# Nanobody substitutions against 7,8-dihydroneopterin aldolase

The target is bacterial 7,8-dihydroneopterin aldolase: MDKLIIKGLRFHGLHGVFEQEKITGNLFEVDLAFTLSLQKAGETDDLTETVDYAKARSFVEEIIKSSPMNLIETISLKIGEALFHEFEPDLLEVKVRKLNPPMDGETEYSEVTMQWPR

The starting nanobody, numbered sequentially along its chain: EVQLVESGGGVVQPGGSLRLSCAASGFISDILAMYWYRQAAGIERELIARIFLSGNTDYVDSVKGRFTISRDNSENTMYLQMNSLRAEDTGLYYCAKLHFPPGGVSLEKIWGQGTLVTVSS

Predicted starting complex, target first:
């Protein structure tokens, strides 16, 4: 099974359980892994036969810049629902990281990984 | 239930222009993307243009450079400017909006009823 990976999509969003997070926001990073055949795209050299990075990025950006959510699980569910609907891959894996979360100590990120179909 | 209403269709000669509008009957929460589709007789509905709320757009090759999708600042009205129209552009044009309804993570696509564009000499 072929894979297309888009790694390190970063956007600022007003998400988190603390009220200050909903005001000043956090930086979020998203990885996407699409499982689908890449044979025809490779044979035709045609962007329409594969997952267009710009389109995938636009869906992720729109969701992260939307109304505040509490959990990165919710962000991941919305991203996965939108991308699975749009691109109809065989499988989709979505990773969402909240970078430098407002926790005690030095935490680099918190991350969820979710998969489609569900 | 919110409905979308298209307007601006009509009869035009080849090389002419039309501007389609799409308005919503009410508020739509958390819009993700807005679309124009076209359907020629006996053919399945084809996506021709998309605009994201962020402003990014994309188009099918057959309309690139001729059609422009846009929206107003209120997000209530979306437009399709169609220039250099050809006979093959004849069809029923639908708008659609993709969004997350309040309180959920399920996508919903809302469709209009269509507006007819006829390009004939």
């Amino acid at each position: 099974m072929d894979k297309l990976i888009i790694k390190g999509l970063r956007f600022h969003g007003l998400h988190g359980v603390f009220e200050q997070e909903k005001i000043t926001g956090n930086l979020f990073e998203v990885d996407l892994a699409f499982t689908l055949s890449l044979q025809k795209a490779g044979e035709t050299d045609d962007l329409t036969e594969t997952v267009d990075y710009a389109k995938a990025r636009s869906f992720v950006e729109e969701i992260i810049k939307s109304s505040p959510m509490n959990l990165i699980e919710t962000i991941s569910l919305k991203i996965g629902e939108a991308l699975f609907h749009e691109f109809e891959p065989d499988l989709l894996e979505v990773k969402v990281r909240k970078l430098n979360p407002p926790m005690d100590g030095e935490t680099e990120y918190s991350e969820v990984t979710m998969q489609w179909p569900r | 239930e919110v409905q979308l209403v298209e307007s601006g269709g009509g009869v035009v000669q080849p090389g002419g222009s039309l501007r389609l509008s799409c308005a919503a009957s009410g508020f739509i929460s958390d819009i993700l993307a807005m679309y124009w589709y076209r359907q020629a007789a006996g053919i399945e509905r084809e996506l021709i243009a998309r605009i994201f709320l962020s402003g990014n757009t994309d188009y099918v090759d057959s309309v690139k450079g001729r059609f422009t999708i846009s929206r107003d600042n209120s997000e209530n009205t979306m437009y399709l400017q169609m220039n250099s129209l050809r006979a093959e552009d004849t069809g029923l044009y639908y708008c659609a909006k993709l969004h997350f309804p309040p309180g959920g993570v399920s996508l919903e696509k809302i469709w209009g009823q269509g507006t007819l564009v006829t390009v004939s000499s």

All structures and binding changes are computational predictions, not measurements.

## Step 1: Leu32→Thr + Leu107→His

With Leu32→Thr + Leu107→His, predicted affinity decreases sharply. In the starting binder, Leu32 of CDR1 rests against target Phe59, Glu62 and Ile63, and Leu107 of CDR3 against target His85. Polar replacements may weaken this packing, but the variant cannot be placed reliably. The starting sequence remains the working design.

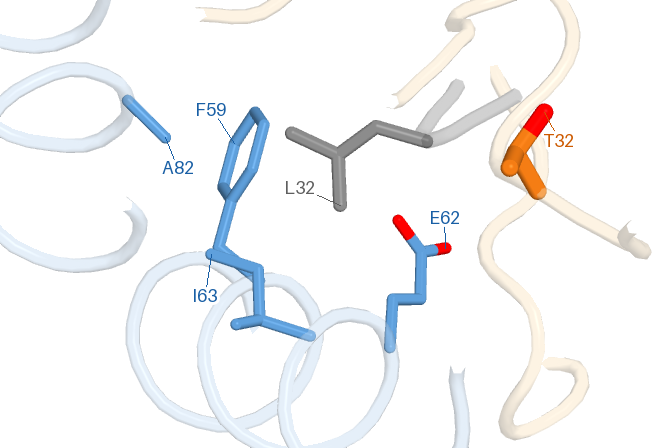
Leu32→Thr beside target Phe59, Glu62 and Ile63, with the old side chain gray, the new one orange and target residues blue. Only one of the repeated predictions is pictured each time, with dashes for its possible hydrogen bonds; the text follows the consensus of the predictions, so the two can differ.

## Step 2: Arg50→Ser + Asn56→Ser

Arg50→Ser + Asn56→Ser leaves predicted affinity essentially unchanged and is not kept. The shorter CDR2 side chains lose a salt bridge to target Glu86 and a hydrogen bond to target Ser58. Relieved repulsion from target Lys55, and new packing by binder Phe52 and Leu98, may compensate.

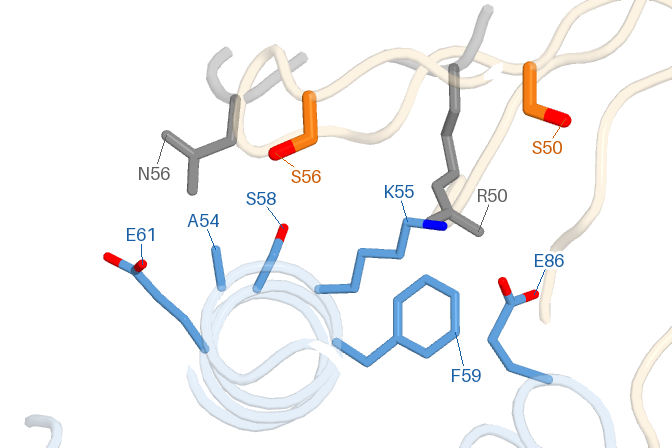
Arg50→Ser + Asn56→Ser near target Lys55, Ser58 and Glu86.

## Step 3: Asp30→Leu + Phe100→Gln

After Asp30→Leu + Phe100→Gln, the modelled interface deteriorates greatly. Leucine cannot reproduce Asp30's hydrogen bond to Ser67 in a target loop. Glutamine replaces the CDR3 ring that lies against target Ile63 and Lys78. Either loss could matter, and the new contacts are uncertain.

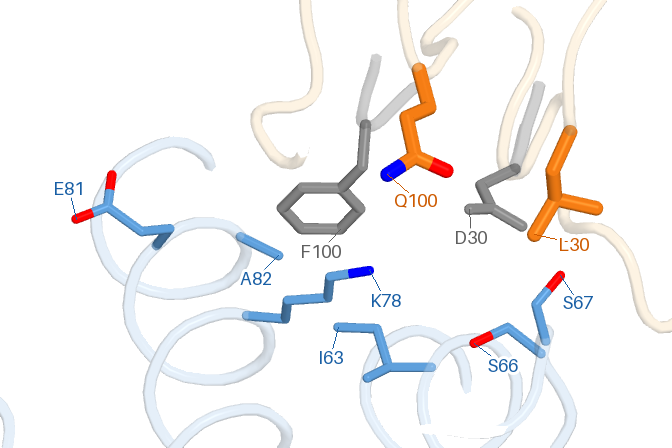
Asp30→Leu + Phe100→Gln with target Ile63, Ser67 and Lys78.

## Step 4: Phe100→Asn + Leu107→Phe

The Phe100→Asn + Leu107→Phe variant is predicted to bind more weakly. No dependable pose emerges, but a new ring at 107, which faced target His85, apparently cannot make up for the one removed beside target Ile63.

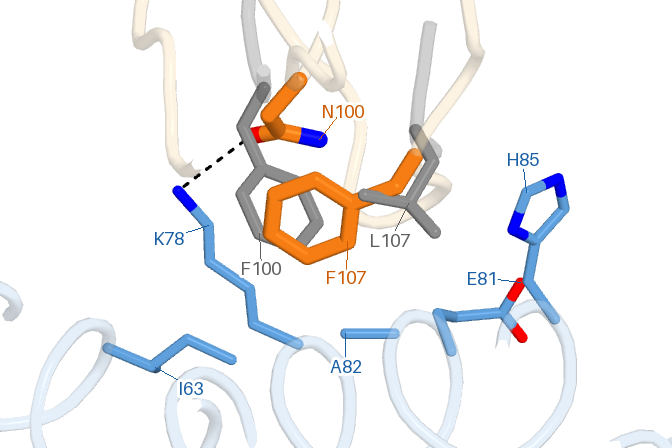
Phe100→Asn + Leu107→Phe near target Ile63, Lys78 and His85.

## Step 5: Phe52→Gln + Asp58→Asn

Phe52→Gln + Asp58→Asn decreases predicted affinity steeply. In CDR2, Phe52 covers target Ser58 and Phe59, while Asp58 meets target Lys55. The variant's placement is unresolved, but it gives up both an aromatic surface and a charge complementary to lysine.

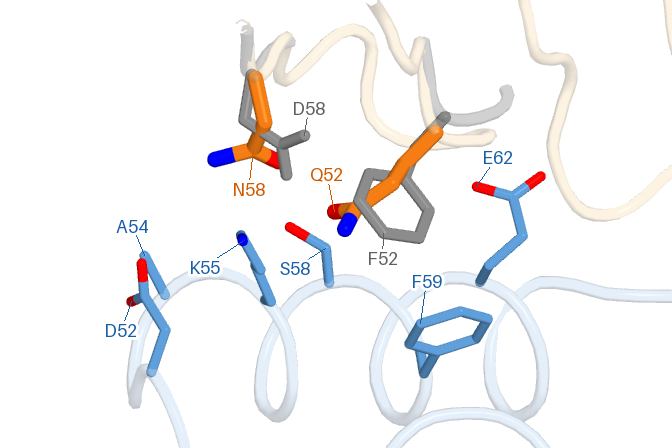
Phe52→Gln + Asp58→Asn with target Lys55, Ser58 and Phe59.

## Step 6: Ile31→His + Ser54→Asn

With Ile31→His + Ser54→Asn, the modelled interface deteriorates. Both original residues meet target Glu62, Ile31 glancingly and Ser54 through a backbone hydrogen bond. Without a trustworthy new pose, the contacts do not explain the decline.

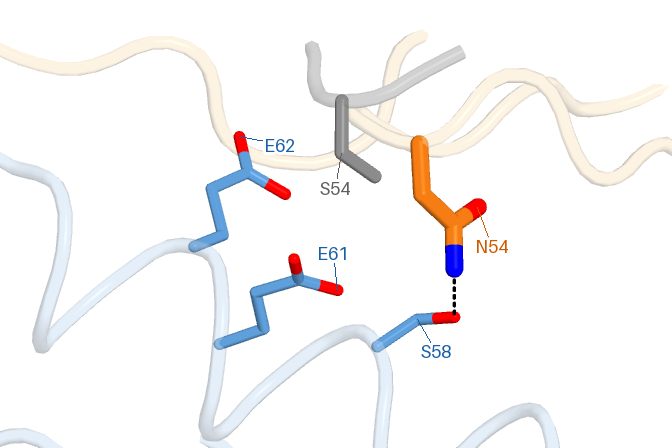
Ser54→Asn beside target Ser58, Glu61 and Glu62.

## Step 7: Arg50→Lys + Asp58→Ser

A binder carrying Arg50→Lys + Asp58→Ser is predicted to bind more weakly. Its geometry is uncertain. Lysine may bridge to target Glu86 less well than arginine, and it keeps a positive charge near target Lys55 that Asp58 no longer offsets.

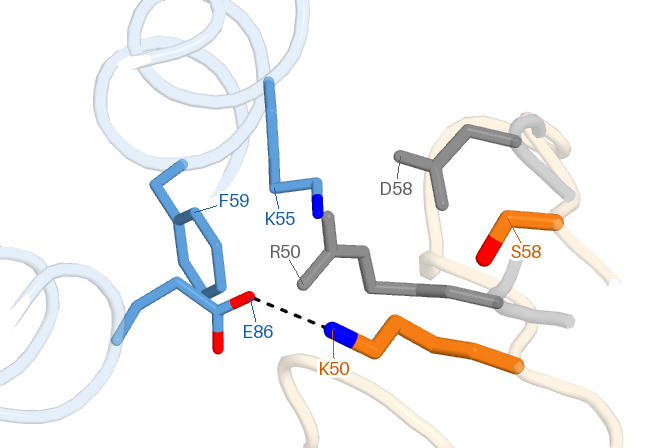
Arg50→Lys + Asp58→Ser near target Lys55 and Glu86.

## Step 8: Ile31→Val + Leu98→Phe

Following Ile31→Val + Leu98→Phe, predicted affinity decreases. Binder Ile31 only grazes target Glu62, as Leu98 does target Phe59 and His85. A rigid ring may fit poorly at 98, though there is no reliable structure to show it.

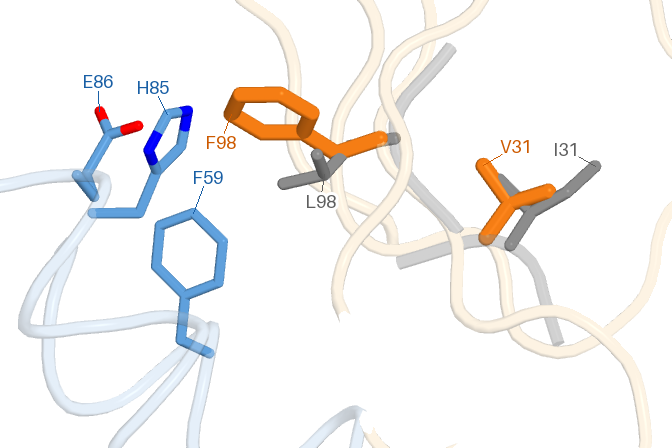
Ile31→Val + Leu98→Phe with target Phe59, His85 and Glu86.

## Step 9: Ile31→Leu + Val105→Leu

Ile31→Leu + Val105→Leu causes the modelled interface to deteriorate severely. Val105 of CDR3 sits against target Leu77 and Lys78. Both substitutions preserve hydrophobicity, so shape may be responsible, although the new arrangement is undetermined.

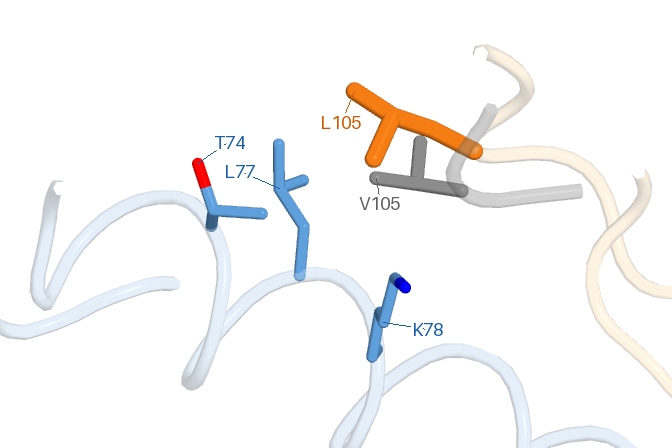
Val105→Leu beside target Thr74, Leu77 and Lys78.

## Step 10: Arg50→Lys + Phe100→Asp

The Arg50→Lys + Phe100→Asp variant is predicted to bind far more weakly. It has no well-defined pose. Aspartate would be costly to bury where Phe100 meets target Ile63, and lysine may also disturb the bridge to target Glu86.

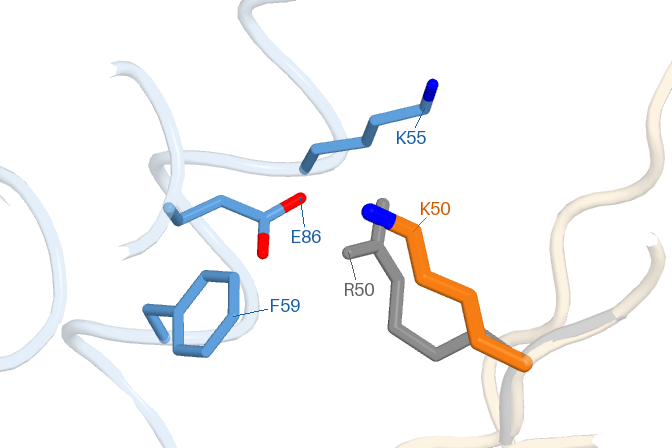
Arg50→Lys with target Lys55, Phe59 and Glu86.

## Step 11: Ser54→Thr + Gly104→Ser

With Ser54→Thr + Gly104→Ser, predicted affinity holds about steady. Thr54 keeps the backbone hydrogen bond to target Glu62 and adds packing against target Glu61 and Glu62. Ser104, like glycine, merely brushes target Lys78. The pair is tolerated but not carried forward.

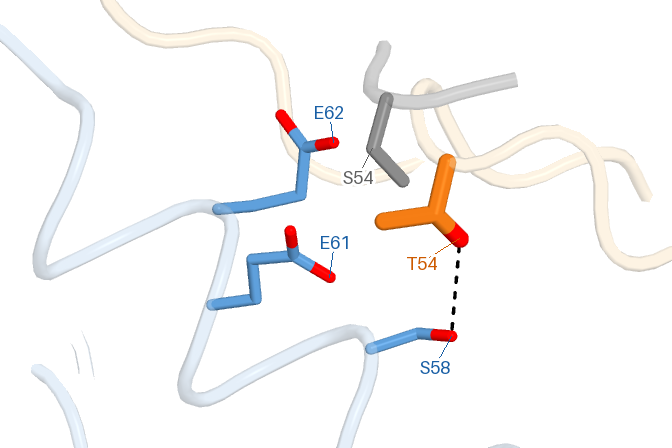
Ser54→Thr near target Ser58, Glu61 and Glu62.

## Step 12: Phe100→Met + Lys109→His

Phe100→Met + Lys109→His brings a large decrease in predicted affinity. Binder Lys109 has only marginal contact with target His85, so suspicion falls on position 100, where flexible methionine may not replace a flat ring. No settled pose confirms this.

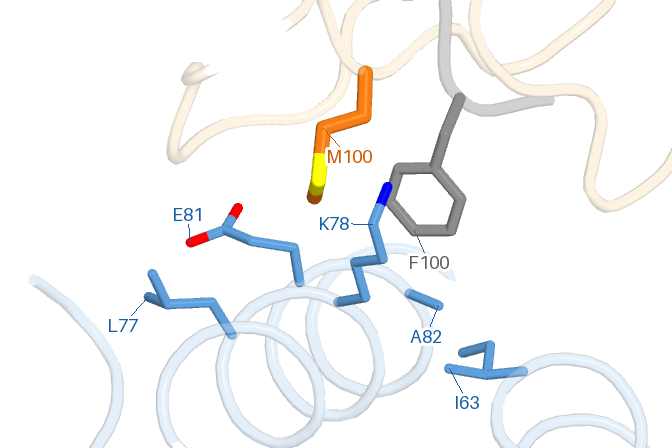
Phe100→Met among target Ile63, Lys78 and Ala82.

## Step 13: Leu53→Tyr + Phe100→Glu

After Leu53→Tyr + Phe100→Glu, the modelled interface deteriorates sharply. Tyrosine adds bulk where Leu53 meets target Glu62. Glutamate could in principle pair with target Lys78, but probably serves the adjoining nonpolar surface poorly. The variant's contacts are unresolved, and the working design is still the starting sequence.

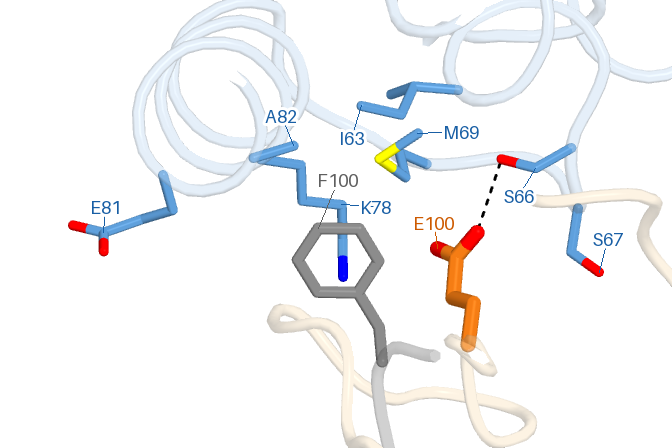
Phe100→Glu among target Ile63, Lys78 and Glu81.

## Step 14: Leu32→Gln + Leu98→Glu

With Leu32→Gln + Leu98→Glu, the modelled interface improves, and this becomes the working design. Gln32 trades leucine's packing for a backbone hydrogen bond to target Glu62. That glutamate also gains packing from binder Ile31 and a backbone bond with Ala33, while losing the one with Ser54. Glu98 has no persistent partner, so the rearranged CDR1 contacts are a plausible, though unisolated, cause.

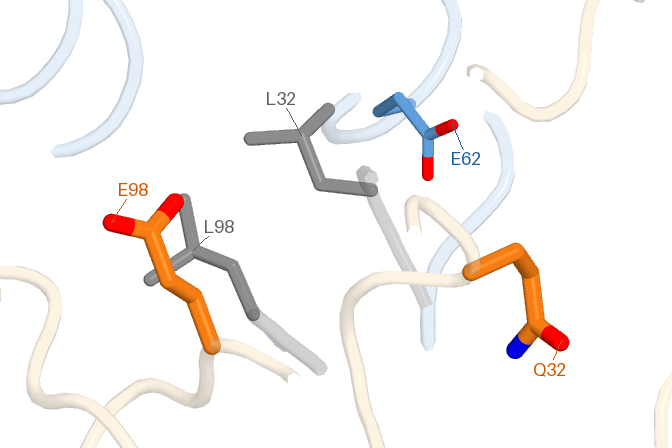
Leu32→Gln + Leu98→Glu with target Glu62.

## Step 15: Gln32→Ile + Ser54→Leu

Gln32→Ile + Ser54→Leu increases predicted affinity, and both substitutions are kept. Ile32 restores packing against target Phe59, Glu62 and Ile63. Position 54 gives up a hydrogen bond to target Ser58, lies along target Glu61, Glu62 and Lys65, and regains its backbone bond to Glu62. The hydrocarbon stems of these charged helix residues probably offer leucine a useful surface.

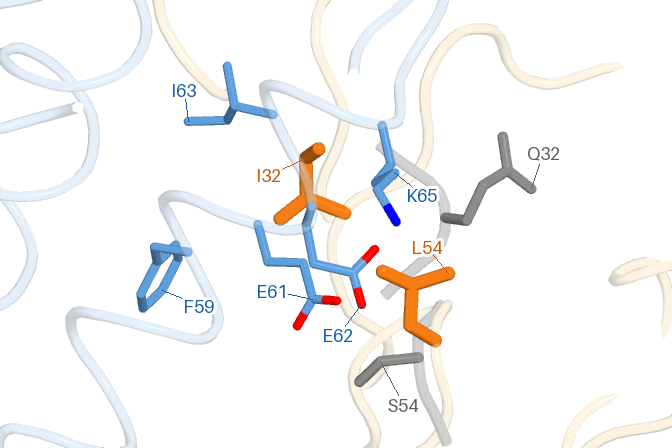
Gln32→Ile + Ser54→Leu beside target Phe59, Glu62, Ile63 and Lys65.

## Step 16: Leu54→Arg + Glu98→Arg

The Leu54→Arg + Glu98→Arg variant is predicted to bind more tightly and becomes the working design. Arg54 retains leucine's contacts and adds a salt bridge to target Glu62. Where Glu98 only skimmed target Phe59, Arg98 pairs with target Glu86. Together, the bridges and added packing by binder Asp30 seem to outweigh a lost hydrogen bond between binder Ser106 and target Glu81.

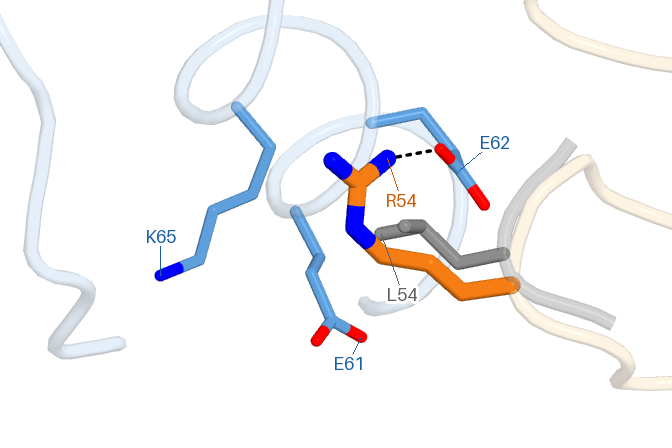
Leu54→Arg near target Glu61, Glu62 and Lys65.

## Step 17: Arg54→Thr + Leu107→Val

Following Arg54→Thr + Leu107→Val, predicted affinity decreases greatly. Threonine cannot form the salt bridge to target Glu62, and valine may not reach target Phe59 and Ala82, where Leu107 now rests. The pose is uncertain, and the pair is set aside.

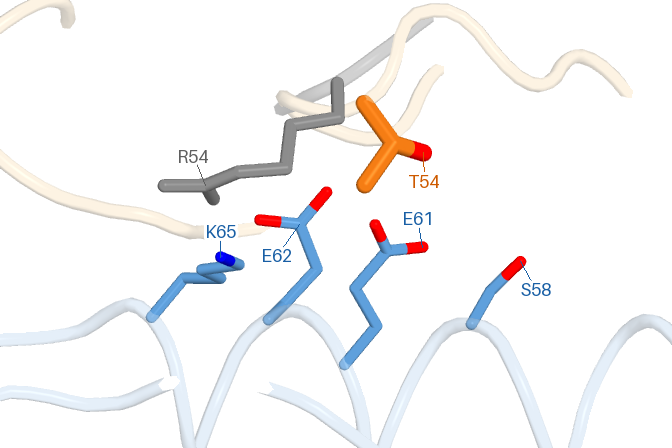
Arg54→Thr with target Glu61, Glu62 and Lys65.

## Step 18: Asp30→Gly + Arg54→Leu

With Asp30→Gly + Arg54→Leu, the modelled interface deteriorates severely, so the working design stands. Glycine loses the packing against target Ser66 and Ser67 and the hydrogen bonds to Ser67. Leu54 keeps its packing but lacks the salt bridge, and binder Ile32 and Leu107 also lose contacts. Since leucine was acceptable in step 15, Asp30 may be the larger loss, although no variant isolates it.

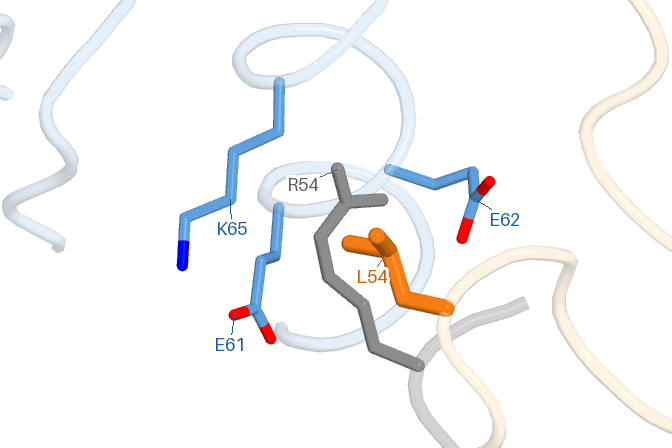
Arg54→Leu beside target Glu61, Glu62 and Lys65.

## What the target asks of a binder

The best design comes from step 16. It differs from the start by Leu32→Ile + Ser54→Arg + Leu98→Arg and is predicted to bind far more tightly, through a confidently modelled interface.

Its sequence: EVQLVESGGGVVQPGGSLRLSCAASGFISDIIAMYWYRQAAGIERELIARIFLRGNTDYVDSVKGRFTISRDNSENTMYLQMNSLRAEDTGLYYCAKRHFPPGGVSLEKIWGQGTLVTVSS

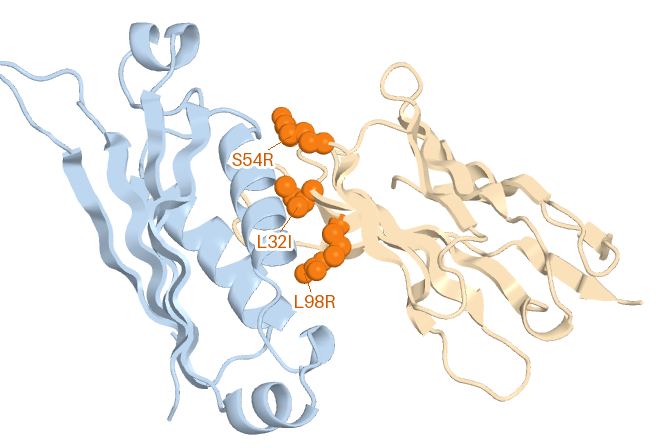
The final complex, with the target pale blue, the binder pale orange and side chains that differ from the start as orange spheres.

The predictions favor nonpolar packing across the target's helices. Binder Ile32 covers target Phe59 and Ile63, with aromatic Phe52 on the former and Phe100 on the latter. Compact Val105 meets target Leu77 and Lys78, and Leu107 reaches target Phe59 and Ala82. Position 32 has some latitude, since glutamine also appears there in an improved variant.

Around this core, they favor matched polar groups: arginines at 54 and 98 for target Glu62 and Glu86, and aspartate at 30 for target Ser67. Binder Arg50 and Asn56 appear less important, as replacing both with serine changes little.

The predictions argue most consistently against replacing Phe100, since every variant lacking it fares worse. They also disfavor variants that remove the ring at 52, lengthen 105, shorten 107 or lose Asp30. Every substitution was made with a partner, so these preferences for single positions remain inferences.